Minibinder designs against a bacterial phosphate transport regulator

The target was a bacterial phosphate transport regulator, possibly a single domain of it.

Target sequence: MFEKLMPREERFFELFRSSAELSVKGAHAFRAMLDDLPNVEKHAREIKDIEHKCDEVTHMTVELLHKTFITPLDREDIYQLISKMDDILDFIDGAAMRVYRYGITEPTQEMKDLADVSIKACESVKKAIDKIHDLSFTSGIIHECVEANRLENESDQILGAAKAKLFREENDVKKLIKLKEIYEFLETVTDRCEDVANIIEGIVLEYA

Starting minibinder sequence: RRERLNPIAFAAFLVAYFARKLRRHRARDARDGDRGSPKHRRRRRRRRRATRNLRLAARLLRRLRQ

This is the structural model for those sequences.
Amino acid sequence: MFEKLMPREERFFELFRSSAELSVKGAHAFRAMLDDLPNVEKHAREIKDIEHKCDEVTHMTVELLHKTFITPLDREDIYQLISKMDDILDFIDGAAMRVYRYGITEPTQEMKDLADVSIKACESVKKAIDKIHDLSFTSGIIHECVEANRLENESDQILGAAKAKLFREENDVKKLIKLKEIYEFLETVTDRCEDVANIIEGIVLEYA
Amino acid sequence: RRERLNPIAFAAFLVAYFARKLRRHRARDARDGDRGSPKHRRRRRRRRRATRNLRLAARLLRRLRQ
Repeated sequence: MFEKLMPREERFFELFRSSAELSVKGAHAFRAMLDDLPNVEKHAREIKDIEHKCDEVTHMTVELLHKTFITPLDREDIYQLISKMDDILDFIDGAAMRVYRYGITEPTQEMKDLADVSIKACESVKKAIDKIHDLSFTSGIIHECVEANRLENESDQILGAAKAKLFREENDVKKLIKLKEIYEFLETVTDRCEDVANIIEGIVLEYA
Repeated sequence: RRERLNPIAFAAFLVAYFARKLRRHRARDARDGDRGSPKHRRRRRRRRRATRNLRLAARLLRRLRQ
């Protein structure tokens, strides 16, 4: 392959890797915020900055798509992949903003558990994305996608139990609503990771 | 290290895996009940994607058995 085509092809995969790395960074930043809530505003700003960088990567990918005649993957798959990857950080940021805006001063164990599963889900997506440039890794890519789906199931189960506990035990209705929203945003992070994994599965199966 | 997978067994696993995902998405749709909502539209897209992946996995399995 000529070097001109190789740099363009490598650019798409580099952009995918950048988006995935930012999602992992954002998930870790959120988890760290929970251990340092006196500084929640600072942490929320940091997470917002990460989300802005991810938006920029998404924009660059779409621009590159418009400028590229021959793409390494189907054009609709490229667009869907980067767009769904961007959603992951949108929900991490949304959760962080709610912790800040709602004045949460103490993290619940359920919040920590959901954040921890979200880190693992983002990491599985990153591992799959790191391998997508070479389909000789198909089994390894599918393994990470299956793991992302398992982690979404785990997050859904945590959410269900957490909501049941809130309605059973929490008498302050405002606090119940605040926590329920935060838990739902966090579970949505793993839900979007599963969406990305499903797109990756389709790409891998199409070219297997 | 990782065991080498039997290609036919791997494709059969994928068929089962995507069939299970499709059943799960259908069950969640039954719980929601609100057609036209963003949540319903998202679940529809997920069903279509799972259906597509199931077809691709089945095609792979047939190809490997030739």

Every structure and effect on binding here was predicted by computer, and none was measured.

We began with arginine 42 to histidine, in the binder's second helix, and predicted binding improved over the starting design. Arg42 had rested against the target's Arg192, putting positive charge beside positive charge. His42 still lay against that residue but now hydrogen-bonded to it and to the target's Asp191 and Asp195. A mostly neutral ring probably eased the repulsion while remaining a useful polar partner. This design became the incumbent, the best so far and the basis for the next substitution.

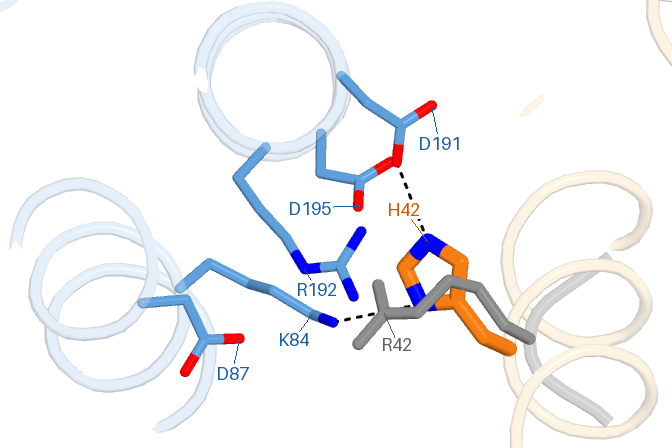
Arginine 42 to histidine near the target's Asp191, Arg192 and Asp195, with the old side chain gray, the new one orange and target residues blue. In every panel, a dashed line is a polar contact in that particular model; the text counts only contacts that most of the models share.

What did asparagine 53 to tyrosine do, further along that helix? It left computed affinity about the same. Both side chains hydrogen-bonded to the backbone of the target's Asn198 and touched Leu205, and the larger ring also reached Glu201 and Gly202. Meanwhile, the binder's His42 lost its hydrogen bonds to the target's Arg192 and Asp195, so gains and losses may have cancelled. Asn53 stayed.

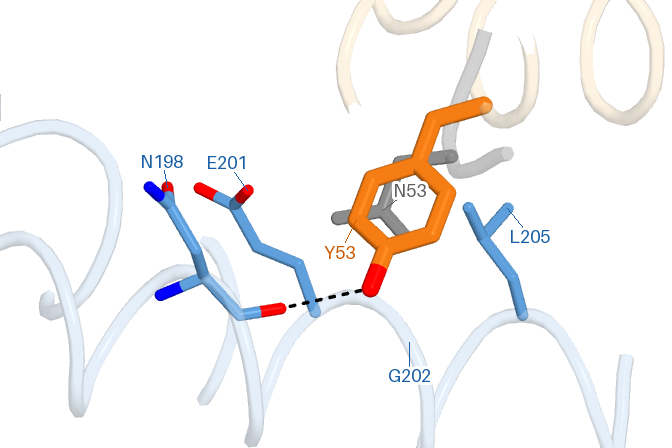
Asparagine 53 to tyrosine, with the target's Asn198, Glu201, Gly202 and Leu205.

Next we examined arginine 24 to lysine, in the binder's first helix. Modelled binding was enhanced. Lysine kept arginine's salt bridges to the target's Glu152 and Glu194 and its hydrogen bond to Asn149. Where arginine had simply leaned on the target's Asn153, lysine formed a hydrogen bond. Its compact charged tip seemed to fit this cluster of acids and amides better, and Lys24 joined the incumbent.

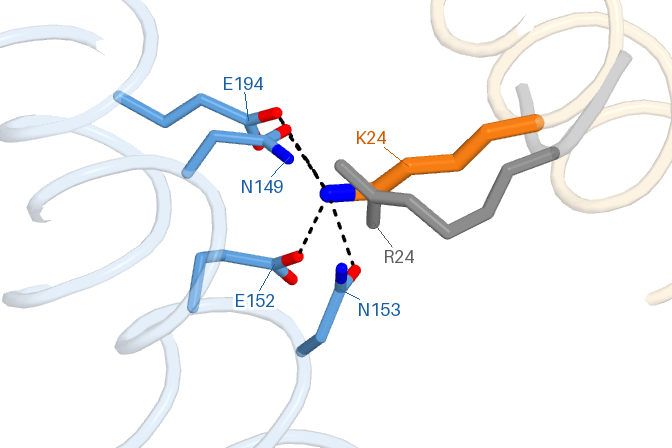
Arginine 24 to lysine among the target's Asn149, Glu152, Asn153 and Glu194.

One helical turn along, the arginine 28 to lysine variant was predicted to be a weaker binder than the incumbent. Arg28 had bridged the target's Glu152 and Asp156 and hydrogen-bonded to Asn153, whereas lysine held only Glu152. The binder's Arg31 also let go of the target's Asp156. Arginine's broad, flat end can engage several partners at once, which this position apparently needed. We kept Arg28.

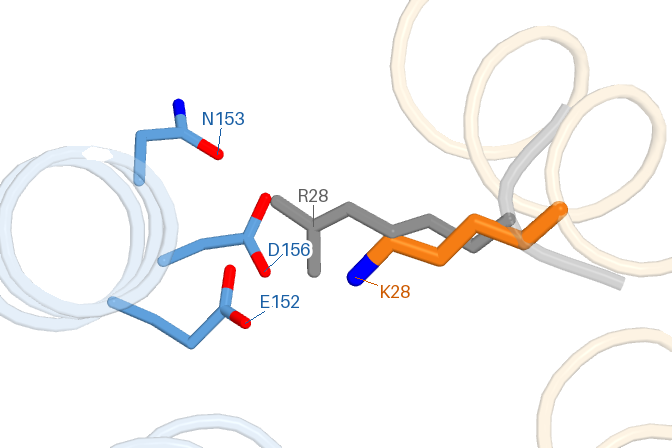
Arginine 28 to lysine beside the target's Glu152, Asn153 and Asp156.

Then came arginine 28 to lysine together with arginine 49 to valine and arginine 52 to histidine, both in the second helix. In the predictions, this set fell far below the incumbent. Lys28 only grazed the target's Glu152 and Asp156. Val49 retained contact with the target's Asn198 but not Ile199, and His52 gave up the salt bridge to Glu206. The binder's Lys24 also parted from the target's Asn149 and Glu194. The drop exceeded that from Lys28 alone, but we could not divide the extra cost between the other substitutions. None was retained.

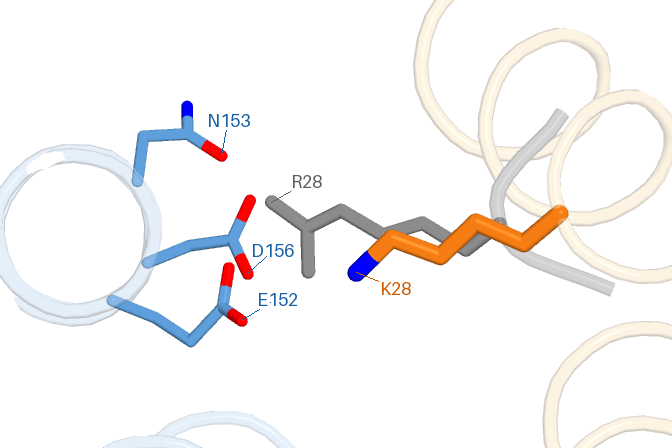
Arginine 28 to lysine, from the combined design, with the target's Glu152, Asn153 and Asp156.

Phenylalanine 18 to lysine in the first helix, with arginine 45 to leucine and arginine 46 to tryptophan in the second, appeared to hurt predicted binding badly. Phe18 had lain against the target's Glu201 and Leu205. Arg46 had paired with the target's Asp191 and Asp195, though it sat near the positive Arg192, and Arg45 had no stable partner. The altered binder could not be placed reliably, so its new contacts were unknown. Losing a hydrophobic contact and losing the salt bridges were both plausible causes. The incumbent stood.

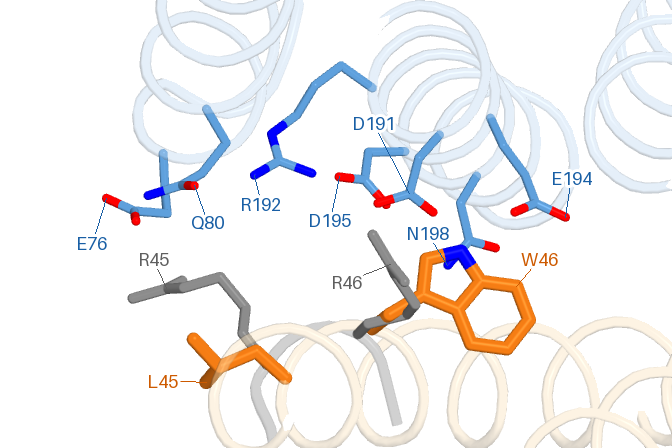
Arginine 46 to tryptophan and arginine 45 to leucine, with target residues including Asp191, Arg192 and Asp195.

Carrying arginine 31 to tyrosine in its first helix, the binder was severely impaired in modelled binding. Arg31 had formed a salt bridge with the target's Asp156, and the uncharged tyrosine found no lasting contact. The binder's Arg28 and Lys24 also lost hydrogen bonds, to the target's Asn153 and Asn149 respectively. That suggested Arg31 helped steady the whole charged stretch, and it remained.

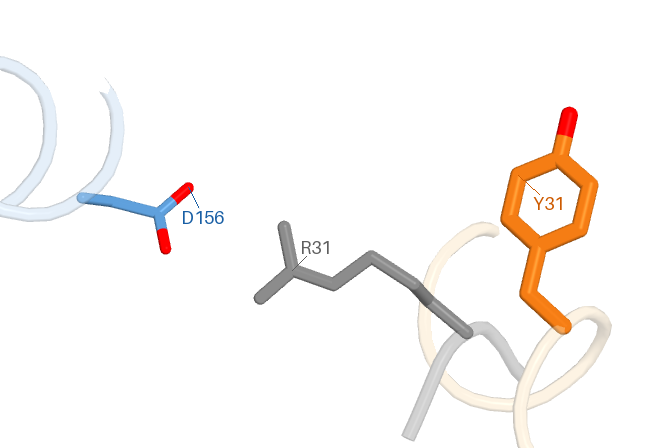
Arginine 31 to tyrosine near the target's Asp156.

Changing leucine 14 to isoleucine, earlier in the same helix, lowered computed affinity. Leucine had only brushed the target's Ile142 and Leu205, while isoleucine settled against both, so the contacts did not explain the result. Isoleucine branches close to the backbone and is generally less comfortable in a helix, which may have mattered. We stayed with Leu14.

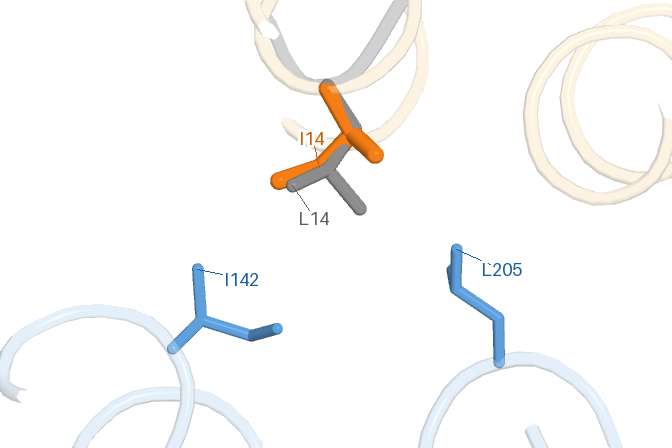
Leucine 14 to isoleucine, with the target's Ile142 and Leu205.

We then looked at lysine 24 to glutamine, and predicted binding was diminished. Glutamine is polar but shorter and uncharged. It lost the salt bridges to the target's Glu152 and Glu194 and made only glancing contact with Asn149 and Asn153. Polarity alone seemed insufficient between those acids, and Lys24 was kept.

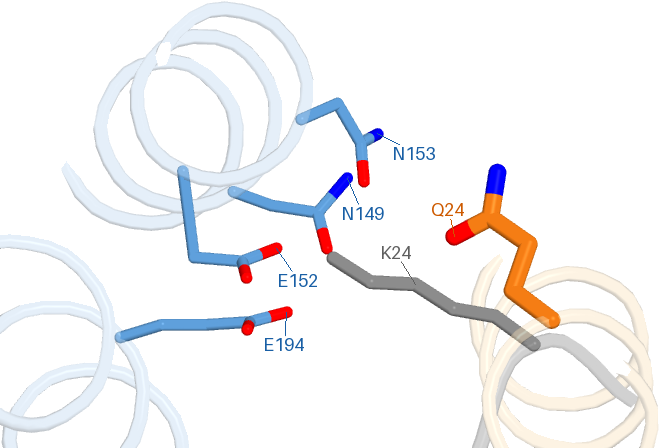
Lysine 24 to glutamine amid the target's Asn149, Glu152, Asn153 and Glu194.

The design combining arginine 35 to lysine, arginine 46 to lysine and arginine 49 to valine was computed to be a stronger binder than the incumbent. Position 35, in the loop between the binder's helices, had no persistent target contact either way. Lys46 preserved the salt bridges to the target's Asp191 and Asp195, added one to Glu194 and hydrogen-bonded to the backbone of Asp191. It also avoided arginine's close approach to the target's Arg192. Val49 again touched the target's Asn198 without reaching Ile199. Lys46 offered the most obvious explanation, but no design isolated it. All three substitutions were carried forward.

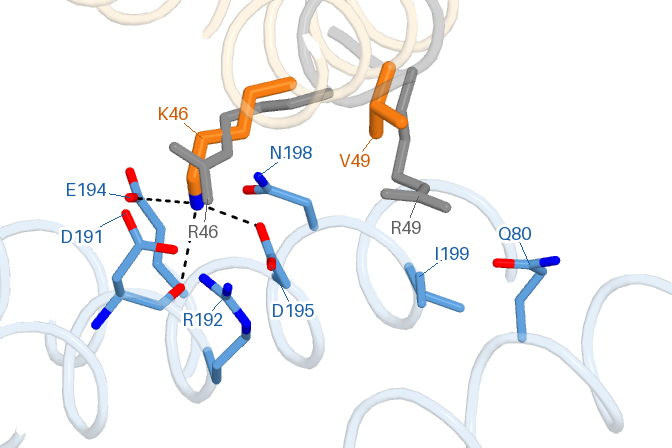
Arginine 46 to lysine and arginine 49 to valine, with target residues including Asp191, Arg192, Glu194, Asp195 and Asn198.

Leucine 5 to lysine, in a loop near the start of the binder, roughly matched the new incumbent in the predictions. Neither residue engaged the target consistently, which presumably explained why trading a hydrophobic side chain for a charged one mattered so little. Leu5 stayed.

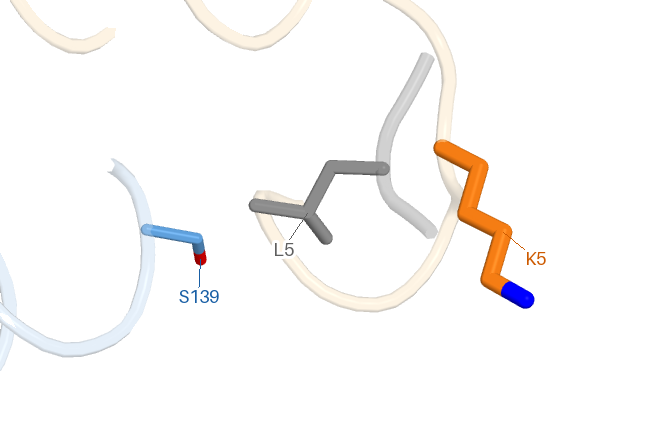
Leucine 5 to lysine, shown with the target's Ser139.

Alanine 57 to proline, in the second helix, seemed to do great harm to modelled binding. Alanine had made only faint contact with the target's Leu205, and proline made no stable contact. On either side, the binder's Arg52 lost its salt bridge to the target's Glu206, and Leu60 came away from Ala208. Proline lacks the backbone hydrogen that a helix relies on, so it probably distorted this stretch and displaced its neighbors. We retained Ala57.

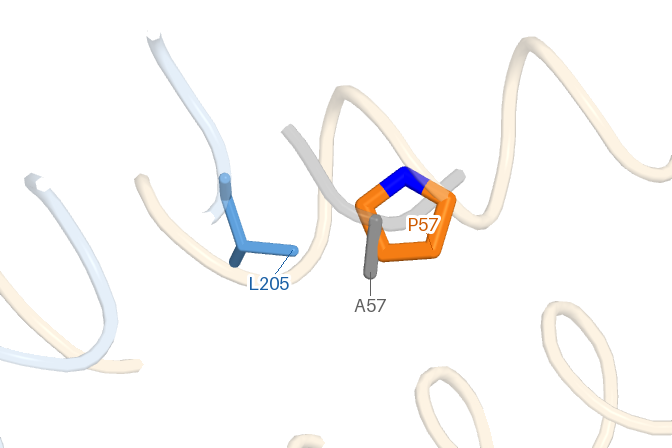
Alanine 57 to proline near the target's Leu205.

With lysine 46 to phenylalanine, the binder's predicted binding was heavily impaired. The ring lay against the target's Glu194, Asp195 and Asn198, but all of lysine's salt bridges and its hydrogen bond to the Asp191 backbone were gone. Covering acidic groups with a hydrophobic ring likely cost them water without supplying a charged partner. Lys46 remained.

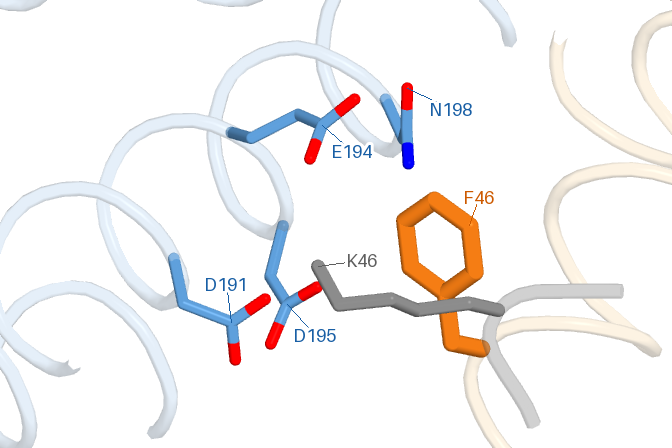
Lysine 46 to phenylalanine, with the target's Asp191, Glu194, Asp195 and Asn198.

And arginine 28 to lysine, now on the updated incumbent? It lowered computed affinity again. This time lysine held none of arginine's partners, the target's Glu152, Asn153 and Asp156, and the binder's Lys24 lost its links to the target's Asn149 and Glu194. Every design with Lys28 had loosened Lys24, suggesting that Arg28 supported its neighbor as well. Arginine stayed.

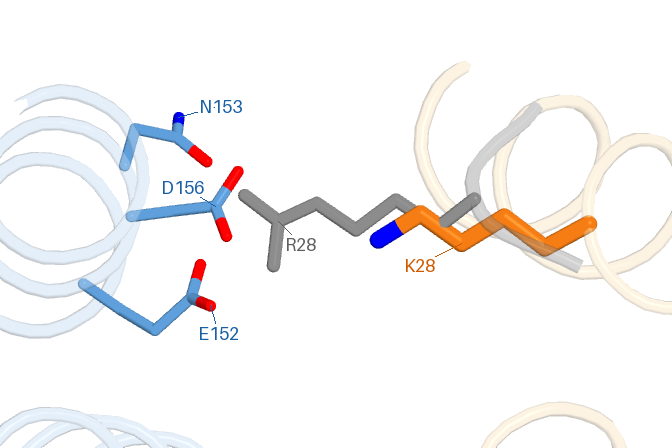
Arginine 28 to lysine alongside the target's Glu152, Asn153 and Asp156.

We next examined the reversal of lysine 24 to arginine, which diminished modelled binding. Arginine maintained the salt bridges to the target's Glu152 and Glu194 and the hydrogen bond to Asn149, but lost hold of Asn153. This mirrored the earlier comparison and supported the idea that shape mattered here as well as charge. We kept Lys24.

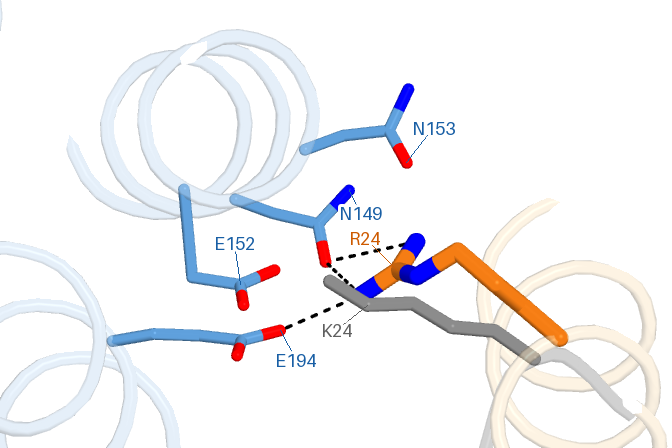
Lysine 24 to arginine among the target's Asn149, Glu152, Asn153 and Glu194.

The variant with lysine 21 to arginine, lysine 24 to arginine and asparagine 53 to histidine was expected to bind more weakly than the incumbent. In the first helix, Arg21 kept the hydrogen bond to the target's Asn198 and the salt bridge to Glu201 but lost contact with Asn149. Arg24 retained only the bridge to the target's Glu194 and a touch on Asn153. His53 spread over more target surface but gave up the hydrogen bond to the Asn198 backbone. Since Arg24 alone had already been unfavorable, the other substitutions could not be judged separately. The incumbent was unchanged.

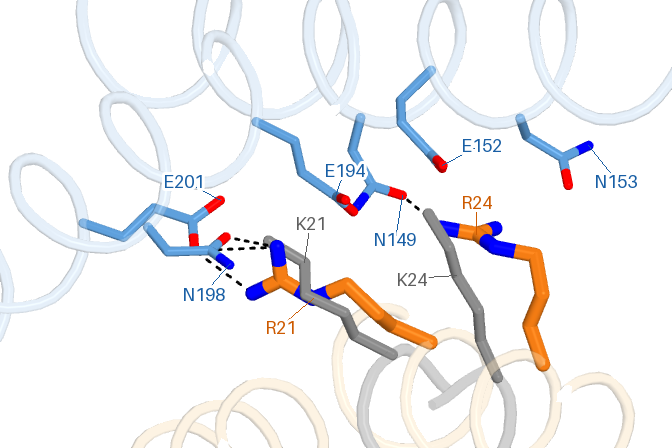
Lysine 24 to arginine and lysine 21 to arginine, with the target's Asn149, Glu152, Asn153, Glu194, Asn198 and Glu201.

Lysine 24 to tyrosine trailed the incumbent by a wide margin in predicted binding. Tyrosine held on to none of lysine's polar partners. The binder's Arg28 also lost the target's Glu152 and Asn153, and Tyr17 lost its hydrogen bond to the target's Glu201. New contacts in the second helix, including one from Arg52 to the target's Asp77, hinted that the binder had shifted. Bulk without charge seemed more disruptive than glutamine had been, and Lys24 stayed.

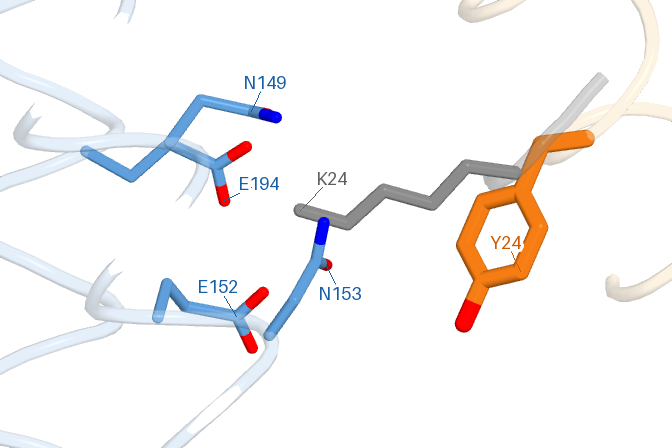
Lysine 24 to tyrosine, with the target's Asn149, Glu152, Asn153 and Glu194.

Arginine 20 to alanine, in the first helix, appeared to help computed binding. Neither residue had a regular partner on the target, so the contacts gave no explanation. Alanine favors helices, and removing an unused charge may have reduced repulsion within this arginine-rich binder. Ala20 entered the incumbent.

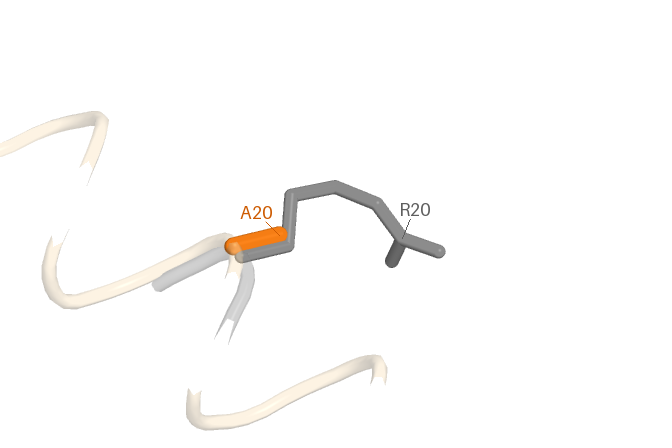
Arginine 20 to alanine, with no target residue close enough to be drawn.

That design was the best overall, with a confidently modelled interface and far better predicted binding than the start. It carried Ala20, Lys24, Lys35, His42, Lys46 and Val49, each in place of an arginine.

Final minibinder sequence: RRERLNPIAFAAFLVAYFAAKLRKHRARDARDGDKGSPKHRHRRRKRRVATRNLRLAARLLRRLRQ

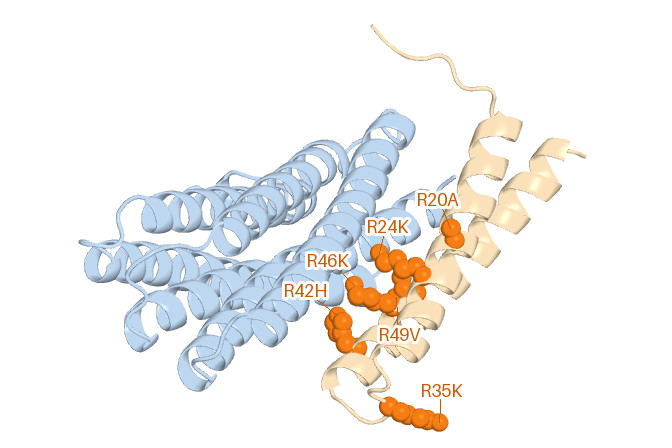
The whole final complex, with the target pale blue, the binder pale orange and side chains that differ from the start as orange spheres.

So what did this target want? The predictions favored positive side chains of particular shapes against its acidic helical surface. The binder's position 24 did best with lysine, linking the target's Asn149, Glu152, Asn153 and Glu194. Positions 28 and 31 did best with arginine, converging on the target's Asp156. Position 46 suited a positive residue facing the target's Asp191, Glu194 and Asp195, with lysine in the best design. At position 42, beside the target's Arg192, a mostly neutral histidine was preferred to arginine.

Other contacts in the best model were less thoroughly tested. The binder's Phe10, Phe13, Tyr17, Phe18, Leu56 and Leu60 supplied aromatic and hydrophobic cover for the target's Ile142, Val146, Leu205 and Ala208. The binder's Lys21 and Arg52 paired with the target's Glu201 and Glu206 respectively, while Val49 and Asn53 met the target's Asn198.

The predictions argued against aromatic rings at binder positions 24, 31 and 46, glutamine at 24, lysine at 28, isoleucine at 14 and proline at 57. They favored keeping positive charge where it met an acid, and shedding it where it faced another positive charge or, at position 20, had no partner on the target.